Client: The target is endoribonuclease YbeY from the Terrabacteria group: MNVDVSAASRSDINESELAGFAASILERESVDGDSVLSIAFIDEHAMAQLNAHHMGRKGPTDVLSFPIEDAAPGRPPVRDVTGPPLELGDVFICTDVVEAHADEFEVSFQGELHLMVVHGVLHILGWDHQTATEAEAMETREAEHLAAIGLDRR

The starting minibinder is: MPFKYRVELEPRDPSVRVSDEQRLKLERIKASGERLLNHMPPAAAAPIVLQLLENNGLADFILRVIDLETGEVVEVGVSVPVSR

The predicted pose of the binder on its target:
């Protein structure tokens, strides 16, 4: 599993730990070990552009995911064993928005940041929350991944 | 070609040697940038690609976005060092 986490321009973010956490999520979701995921940190201006062009919404958000492969809950992407490593897509996180949301929900920045990593990775794998049933299923799975590292979902 | 852009990433100083590690990062950033161009115009995508270069310690690289239908360079930028 190869998770590339770019530098976050913040000393309180451990990129190696986040890469390991995201890799463990992918393993628990039964994703092929020769898979590649990109996680990048971008500022509010860049996230606002992404959110406007991708979602049609004004302003920045905390996390957006751009999956490459067709996947669904319980059906991870399948690798062609003769091909190159499976590229899963990109997760973009805006740490300023994550921090504002952590304050709003009265949780730690690290807790909210790890939730955003799980949330972003599950979206890469085709999870969604457009219905109440989907939202409940996704939140339950997020809680399971966070519990694996001793964190609670808010 | 129905709709594609290419992203080119090169050191501004042509004498600078790009390490194998840097080349892997450049290929991943190039791929991410080309995927972003499926969702947004070059003017919106280029600053994000420059930010990705900067976050990965790839300062003083030239970004070019090329319209594959015309062969024209439609965006140019240069990455800068990230302050701590």
């Amino acid at each position: 599993m190869n998770v590339d986490v770019s530098a976050a321009s913040r000393s309180d973010i451990n990129e190696s730990e986040l890469a390991g956490f995201a890799a463990s999520i992918l393993e628990r979701e039964s994703v092929d070990g020769d898979s590649v995921l990109s996680i990048a940190f971008i500022d509010e201006h860049a996230m606002a552009q992404l959110n406007a062009h991708h979602m049609g919404r004004k302003g920045p958000t905390d996390v957006l995911s751009f999956p490459i492969e067709d996947a669904a809950p319980g059906r991870p992407p399948v690798r062609d064993v003769t091909g190159p490593p499976l590229e899963l897509g990109d997760v973009f996180i805006c740490t300023d928005v994550v921090e504002a949301h952590a304050d709003e929900f009265e949780v730690s920045f690290q807790g909210e940041l790890h939730l955003m990593v799980v949330h972003g990775v599950l979206h890469i794998l085709g999870w969604d929350h457009q219905t109440a049933t989907e939202a409940e299923a996704m939140e339950t799975r997020e809680a399971e991944h966070l519990a694996a590292i001793g964190l609670d979902r808010r | 070609m129905p709709f594609k852009y290419r992203v080119e990433l090169e050191p501004r100083d042509p004498s600078v040697r790009v390490s194998d590690e840097q080349r892997l990062k450049l290929e991943r950033i190039k791929a991410s940038g080309e995927r972003l161009l499926n969702h947004m115009p070059p003017a919106a995508a280029a600053p994000i690609v420059l930010q990705l270069l900067e976050n990965n310690g790839l300062a003083d690289f030239i970004l070019r976005v090329i319209d594959l239908e015309t062969g024209e360079v439609v965006e140019v930028g240069v990455s800068v060092p990230v302050s701590r």

Consultant: All structures and binding effects here are computed estimates, untested by experiment.

Client: Binder Arg35 rests against target Ile68 and forms salt bridges with Glu87 and Asp90, while binder Met40 contacts target Leu50 and His53. Does R35A+M40E leave predicted binding increased, decreased or unchanged?

Consultant: Greatly decreased. Ala35 only grazes the target, while Glu40 keeps Leu50 and hydrogen-bonds to target Gln49, His53 and His54. Those bonds probably cannot repay the lost salt bridges, though either swap could be responsible.

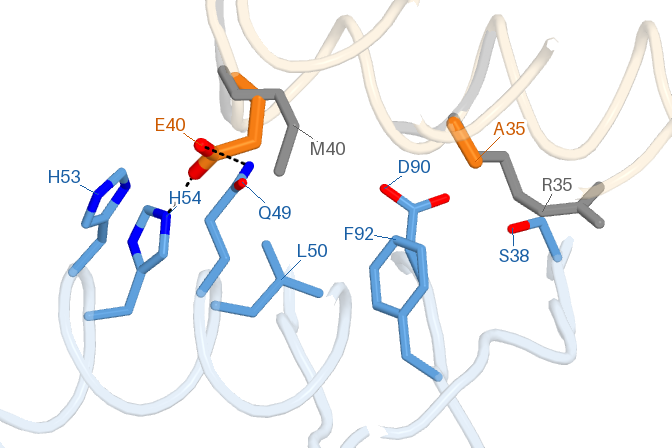
R35A+M40E near target Leu50, His53 and Asp90, with the old binder laid onto the new pose, old side chains gray, new ones orange and target residues blue. Throughout, dashed lines are the polar contacts of just the one model drawn; a bond that most other predictions lack is treated as absent in the text.

Client: Binder Gln51 contacts target Ile42 and hydrogen-bonds to Asp43's backbone and side chain; binder Val82 grazes target Ser9. Is predicted binding lower or higher after Q51Y+V82A?

Consultant: Much lower. Tyr51 keeps the packing and backbone bond but loses the side-chain bond, Ala82 makes no stable contact, and the binder shifts. The ring may fit poorly, but its effect is not isolated.

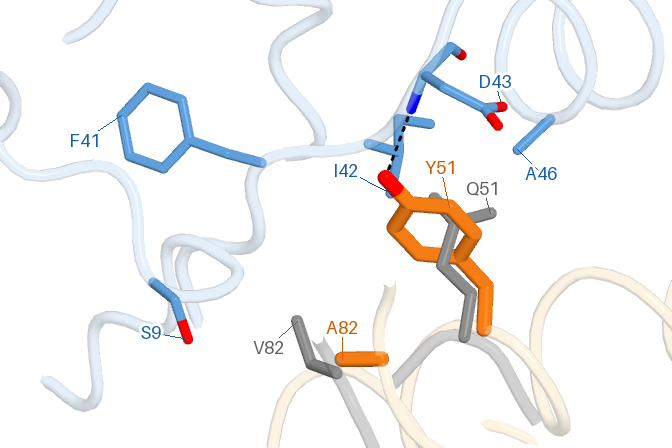
Q51Y+V82A with target Ser9, Ile42 and Asp43.

Client: Binder Ala44 lies against target His53, and binder Arg84 brushes target Ser9. Weaker or stronger in the model: the binder with A44Q+R84H?

Consultant: Weaker. Gln44 keeps the His53 contact and adds a hydrogen bond to it, while His84 has no lasting partner. These contacts do not explain the decline.

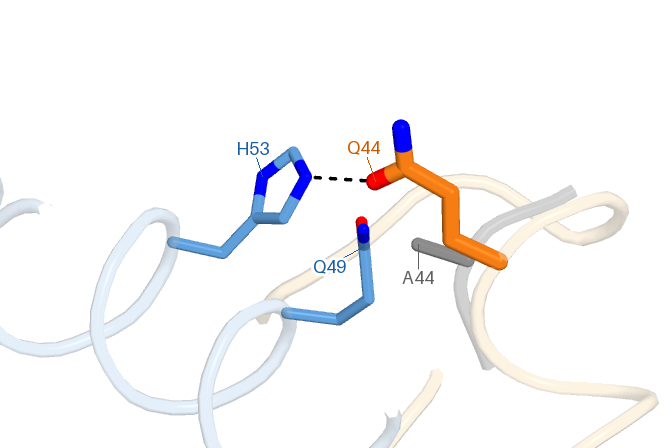
A44Q beside target Gln49 and His53.

Client: Binder Pro41, in the loop between the helices, also touches target His53. How would you classify the predicted effect of P41L on binding?

Consultant: Decreased. Leu41 loses that contact, and binder Arg28 loses its hydrogen bond to target Asn2. Proline's rigidity may hold the loop against His53.

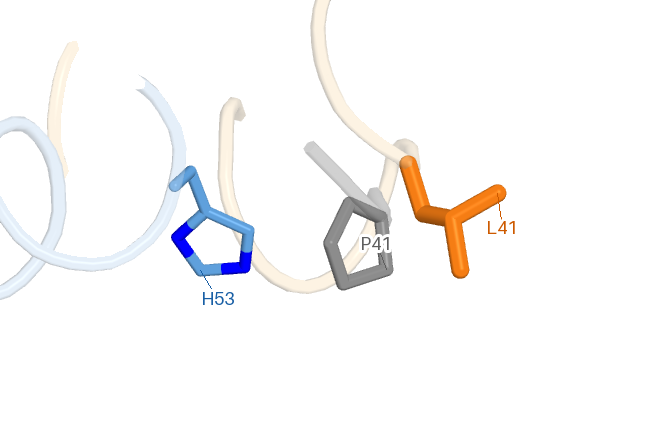
P41L with target His53.

Client: Ala31, in the binder's first helix, just reaches target Glu87. Is modeled binding lower or higher after A31T?

Consultant: Lower. Thr31 touches Glu87 just as lightly, so the contacts offer no explanation. Threonine's poorer helix-forming tendency is one possibility.

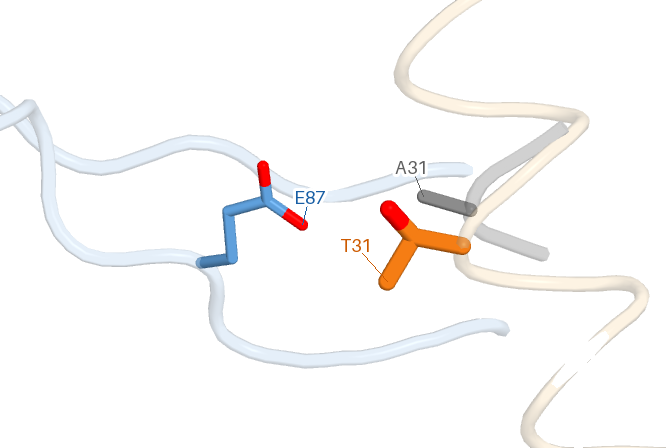
A31T near target Glu87.

Client: Binder Met40 covers target Leu50 and His53, and binder Gln51 holds target Ile42 and Asp43. Weaker or stronger with M40T+Q51W?

Consultant: Much weaker, by prediction. No reliable binding arrangement emerges, so new contacts cannot be assigned. Shortening one side chain while enlarging the other may spoil the fit.

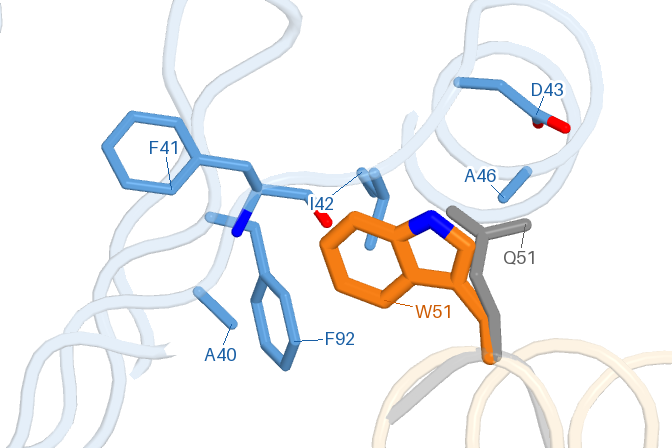
Q51W laid onto the earlier design's pose, near target Ile42 and Asp43.

Client: Ser32, in the binder's first helix, hydrogen-bonds to target Asp90. Is expected binding increased, decreased or unchanged by S32T?

Consultant: Increased, so this variant replaces the starting design as the incumbent. Thr32 keeps the bond and gains contact with target Phe92, although binder Leu52 loses its own contact with that ring. The added methyl probably supplies nonpolar packing while the hydroxyl still serves Asp90.

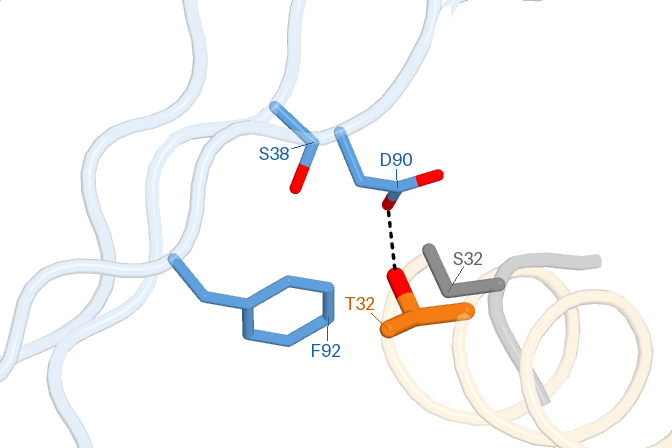
S32T with target Ser38, Asp90 and Phe92.

Client: In this incumbent, binder Gln51 bonds to target Asp43, and binder Asn55 to target Ser9 and the Phe41 backbone. Is predicted binding lower or higher after Q51E+N55F?

Consultant: Much lower, and the binder cannot be placed with confidence. Glu51 would bring a negative charge toward Asp43, and Phe55 cannot make asparagine's side-chain hydrogen bonds. Either could account for it.

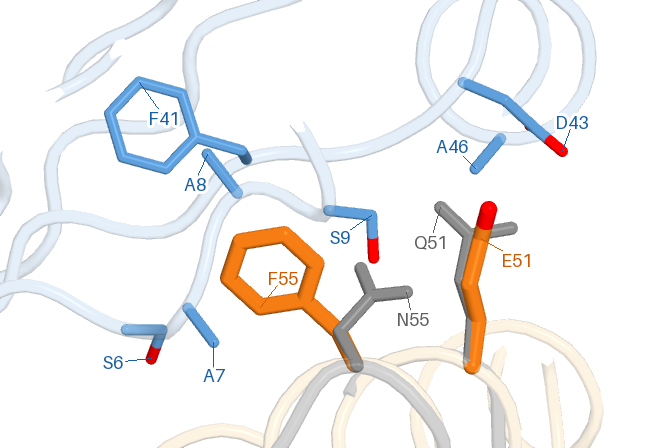
Q51E+N55F laid onto the earlier design's pose, near target Ser9, Phe41 and Asp43.

Client: Binder Thr32 engages target Asp90 and Phe92, while binder Ala44 now only skims target Gln49 and His53. Weaker or stronger with T32I+A44D?

Consultant: Neither; predicted binding is about the same, and the incumbent stays. Ile32 keeps Phe92 but loses the Asp90 bond, while Asp44 gains a hydrogen bond to His53. The loss and gain may cancel.

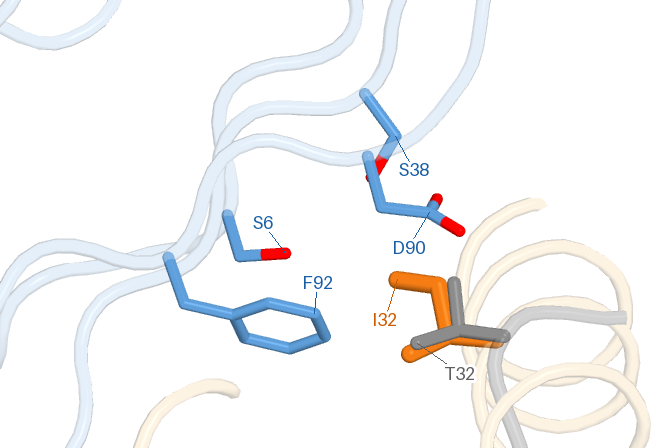
T32I with target Asp90 and Phe92.

Client: Binder Met40 and Ile48 share target Leu50, and also touch target His53 and Ala46, respectively. How would you classify modeled binding after M40T+I48M?

Consultant: Sharply decreased. Thr40 hardly reaches Leu50, and Met48 trades it for target Gln49 while keeping Ala46. The binder shifts, and its Thr32 loses the bond to target Asp90. Together, the swaps probably undo the hydrophobic cover over Leu50.

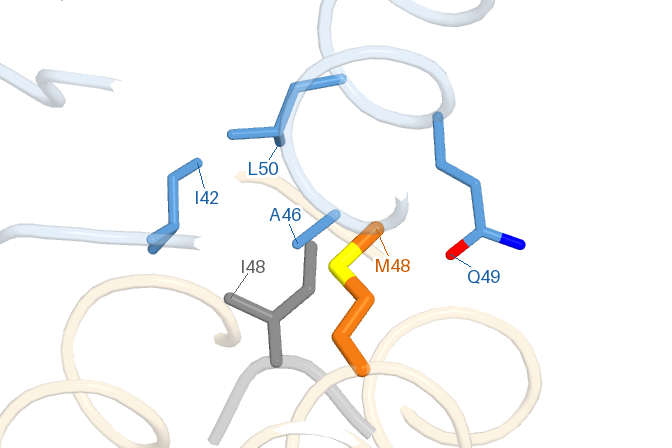
I48M with target Ala46, Gln49 and Leu50.

Client: Binder Thr32 bonds to target Asp90 and leans on Phe92. Is predicted binding lower or higher after T32Y?

Consultant: Much lower. The binder adopts a different pose, with Tyr32 against target Ile42. A site that accommodates serine, threonine or isoleucine probably lacks room for an aromatic ring.

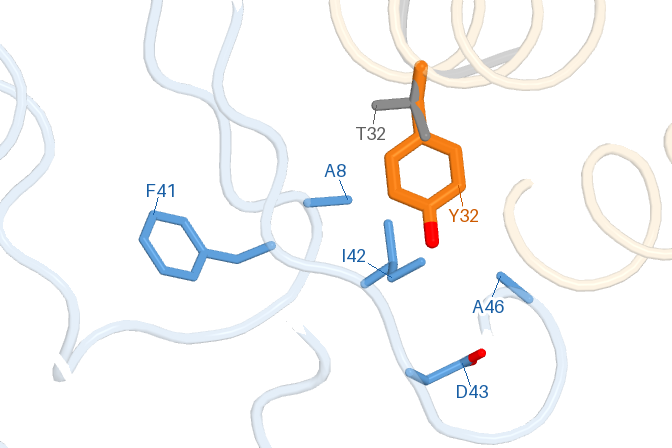
T32Y near target Phe41, Ile42 and Asp43, with the old binder laid onto the new pose.

Client: Binder Arg28 hydrogen-bonds to target Asn2 and pairs with Asp4; binder Arg35 pairs with target Glu87 and Asp90. Weaker or stronger with R28L+R35Q?

Consultant: Far weaker in the prediction. The binder shifts, putting Leu28 against target Ser6 and Glu15, and Gln35 against target Ser38 and Phe92. Binder Thr32 loses both its partners. Removing two positive charges probably releases the first helix from these acidic residues.

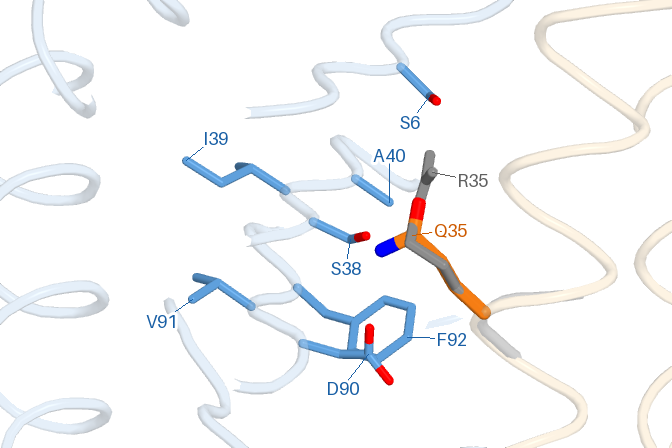
R35Q near target Ser38, Asp90 and Phe92, with the old binder laid onto the new pose.

Client: Binder Leu37 has no consistent target contact, and binder Ala44 grazes target Gln49 and His53. Does L37A+A44E leave predicted binding increased, decreased or unchanged?

Consultant: Increased, and both swaps join the incumbent. Ala37 stays off the target, while Glu44 lies against His53 and hydrogen-bonds to it. Binder Arg28 moves its salt bridge from target Asp4 to Glu87 and bonds to target Ser38. Glutamate's reach and charge may suit His53, but glutamine bonds there too in a losing variant, so the bond alone is no explanation, and Ala37 may contribute.

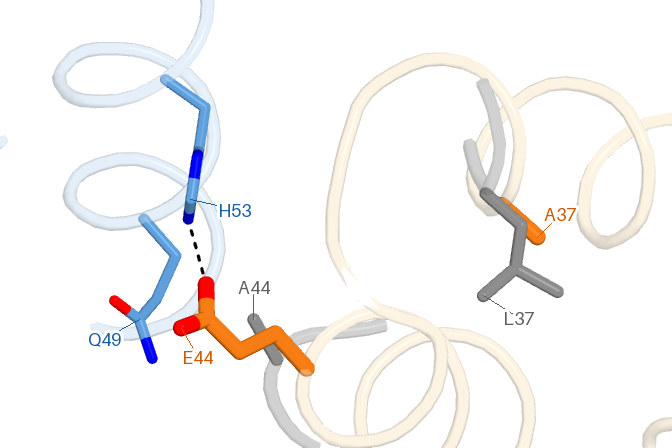
L37A+A44E with target Gln49 and His53.

Client: Binder Arg35 still touches target Ile68 and bridges Glu87 and Asp90, and binder Glu44 bonds to target His53. Is computed binding lower or higher after R35K+E44V?

Consultant: Much lower. Lys35 retains only Ile68, and Val44 touches His53 without bonding. Positive charge alone seems not to replace arginine's broad, forked tip between two acids, though losing Glu44 may also matter.

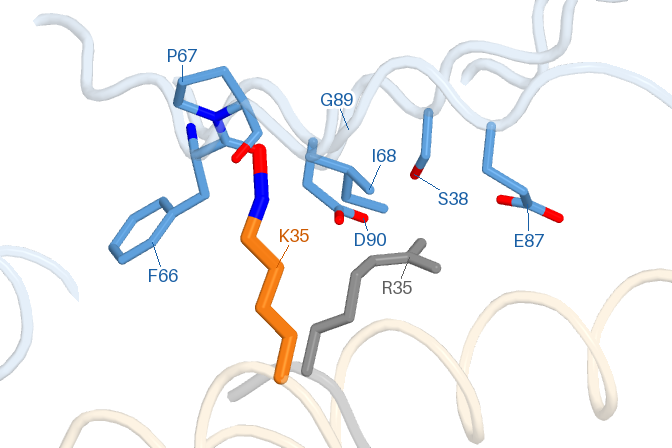
R35K with target Ile68, Glu87 and Asp90.

Client: Binder Leu24 and Pro47, in the first and second helices, make no regular target contact. Weaker or stronger with L24Y+P47E?

Consultant: Stronger, as modeled, making this the new incumbent. Tyr24 rests on target Asp4, and Glu47 hydrogen-bonds to target Gln49. Binder Lys25 gains a salt bridge to Asp4 and a bond to the target's Val5 backbone. The wider interface probably helps, and replacing proline may steady the helix, but the swaps' shares cannot be separated.

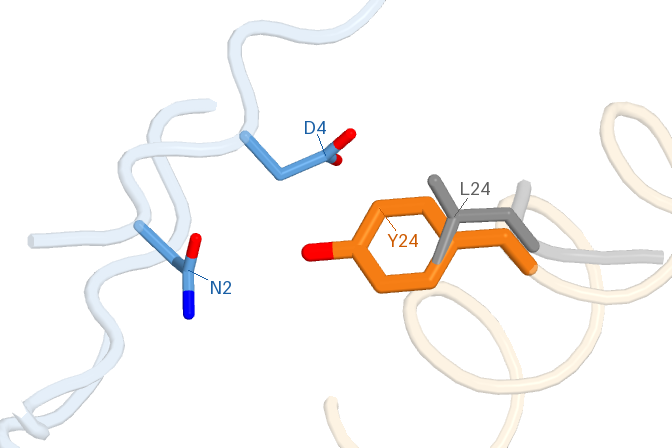
L24Y near target Asn2 and Asp4.

Client: Glu54, in the binder's second helix, has no stable partner on the target. How would you classify the predicted effect of E54R on binding?

Consultant: Essentially unchanged, so the incumbent stays. Arg54 finds no partner either, which is probably why reversing the charge matters little.

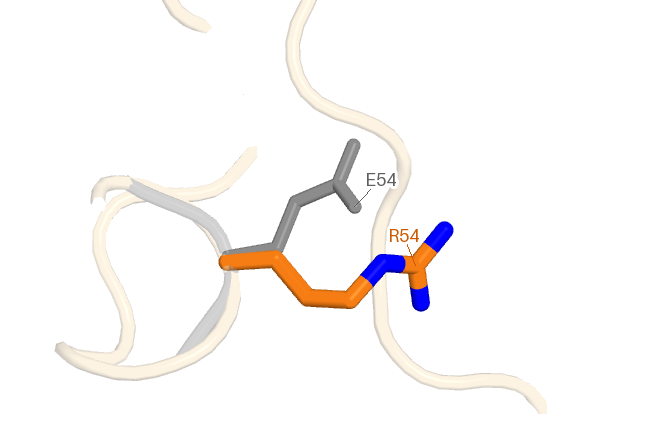
E54R, with no target residue close enough to draw.

Client: Which design is best overall?

Consultant: The one carrying L24Y+S32T+L37A+A44E+P47E, which has a confidently modeled interface and is predicted to bind far better than the start: MPFKYRVELEPRDPSVRVSDEQRYKLERIKATGERLANHMPPAEAAEIVLQLLENNGLADFILRVIDLETGEVVEVGVSVPVSR

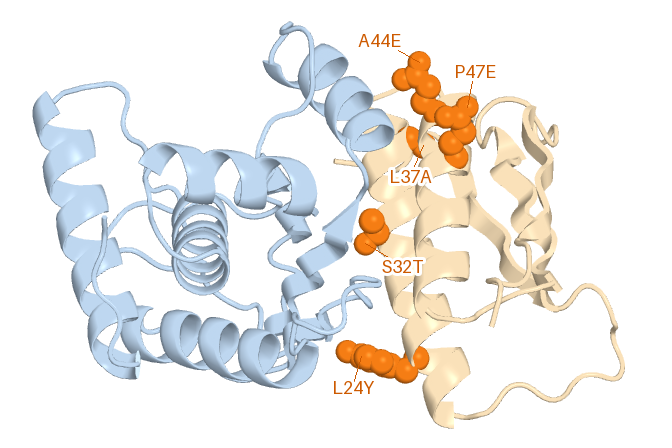
The final complex, with the target pale blue, the binder pale orange and side chains that differ from the start as orange spheres.

Client: What does this target want from a binder?

Consultant: On the binder's first helix, the predictions favor Arg28 and Arg35 facing the acidic patch of target Glu87 and Asp90. Between them, a compact Thr32 both bonds to Asp90 and touches target Phe92; it is the only gain traced to a single swap. Binder Tyr24 and Lys25 extend this face to target Asp4.

Farther along, they favor the binder's nonpolar Met40, Pro41 and Ile48 against the target helix bearing Ala46, Leu50 and His53. Binder Glu44 and Glu47 offer hydrogen bonds to target His53 and Gln49, and the amide of binder Gln51 suits target Asp43.

They disfavor tyrosine at binder position 32, threonine at 31 and leucine at 41. Every variant replacing binder Arg35, Met40 or Gln51 also fares far worse, so those are best kept, though that evidence comes entirely from paired swaps.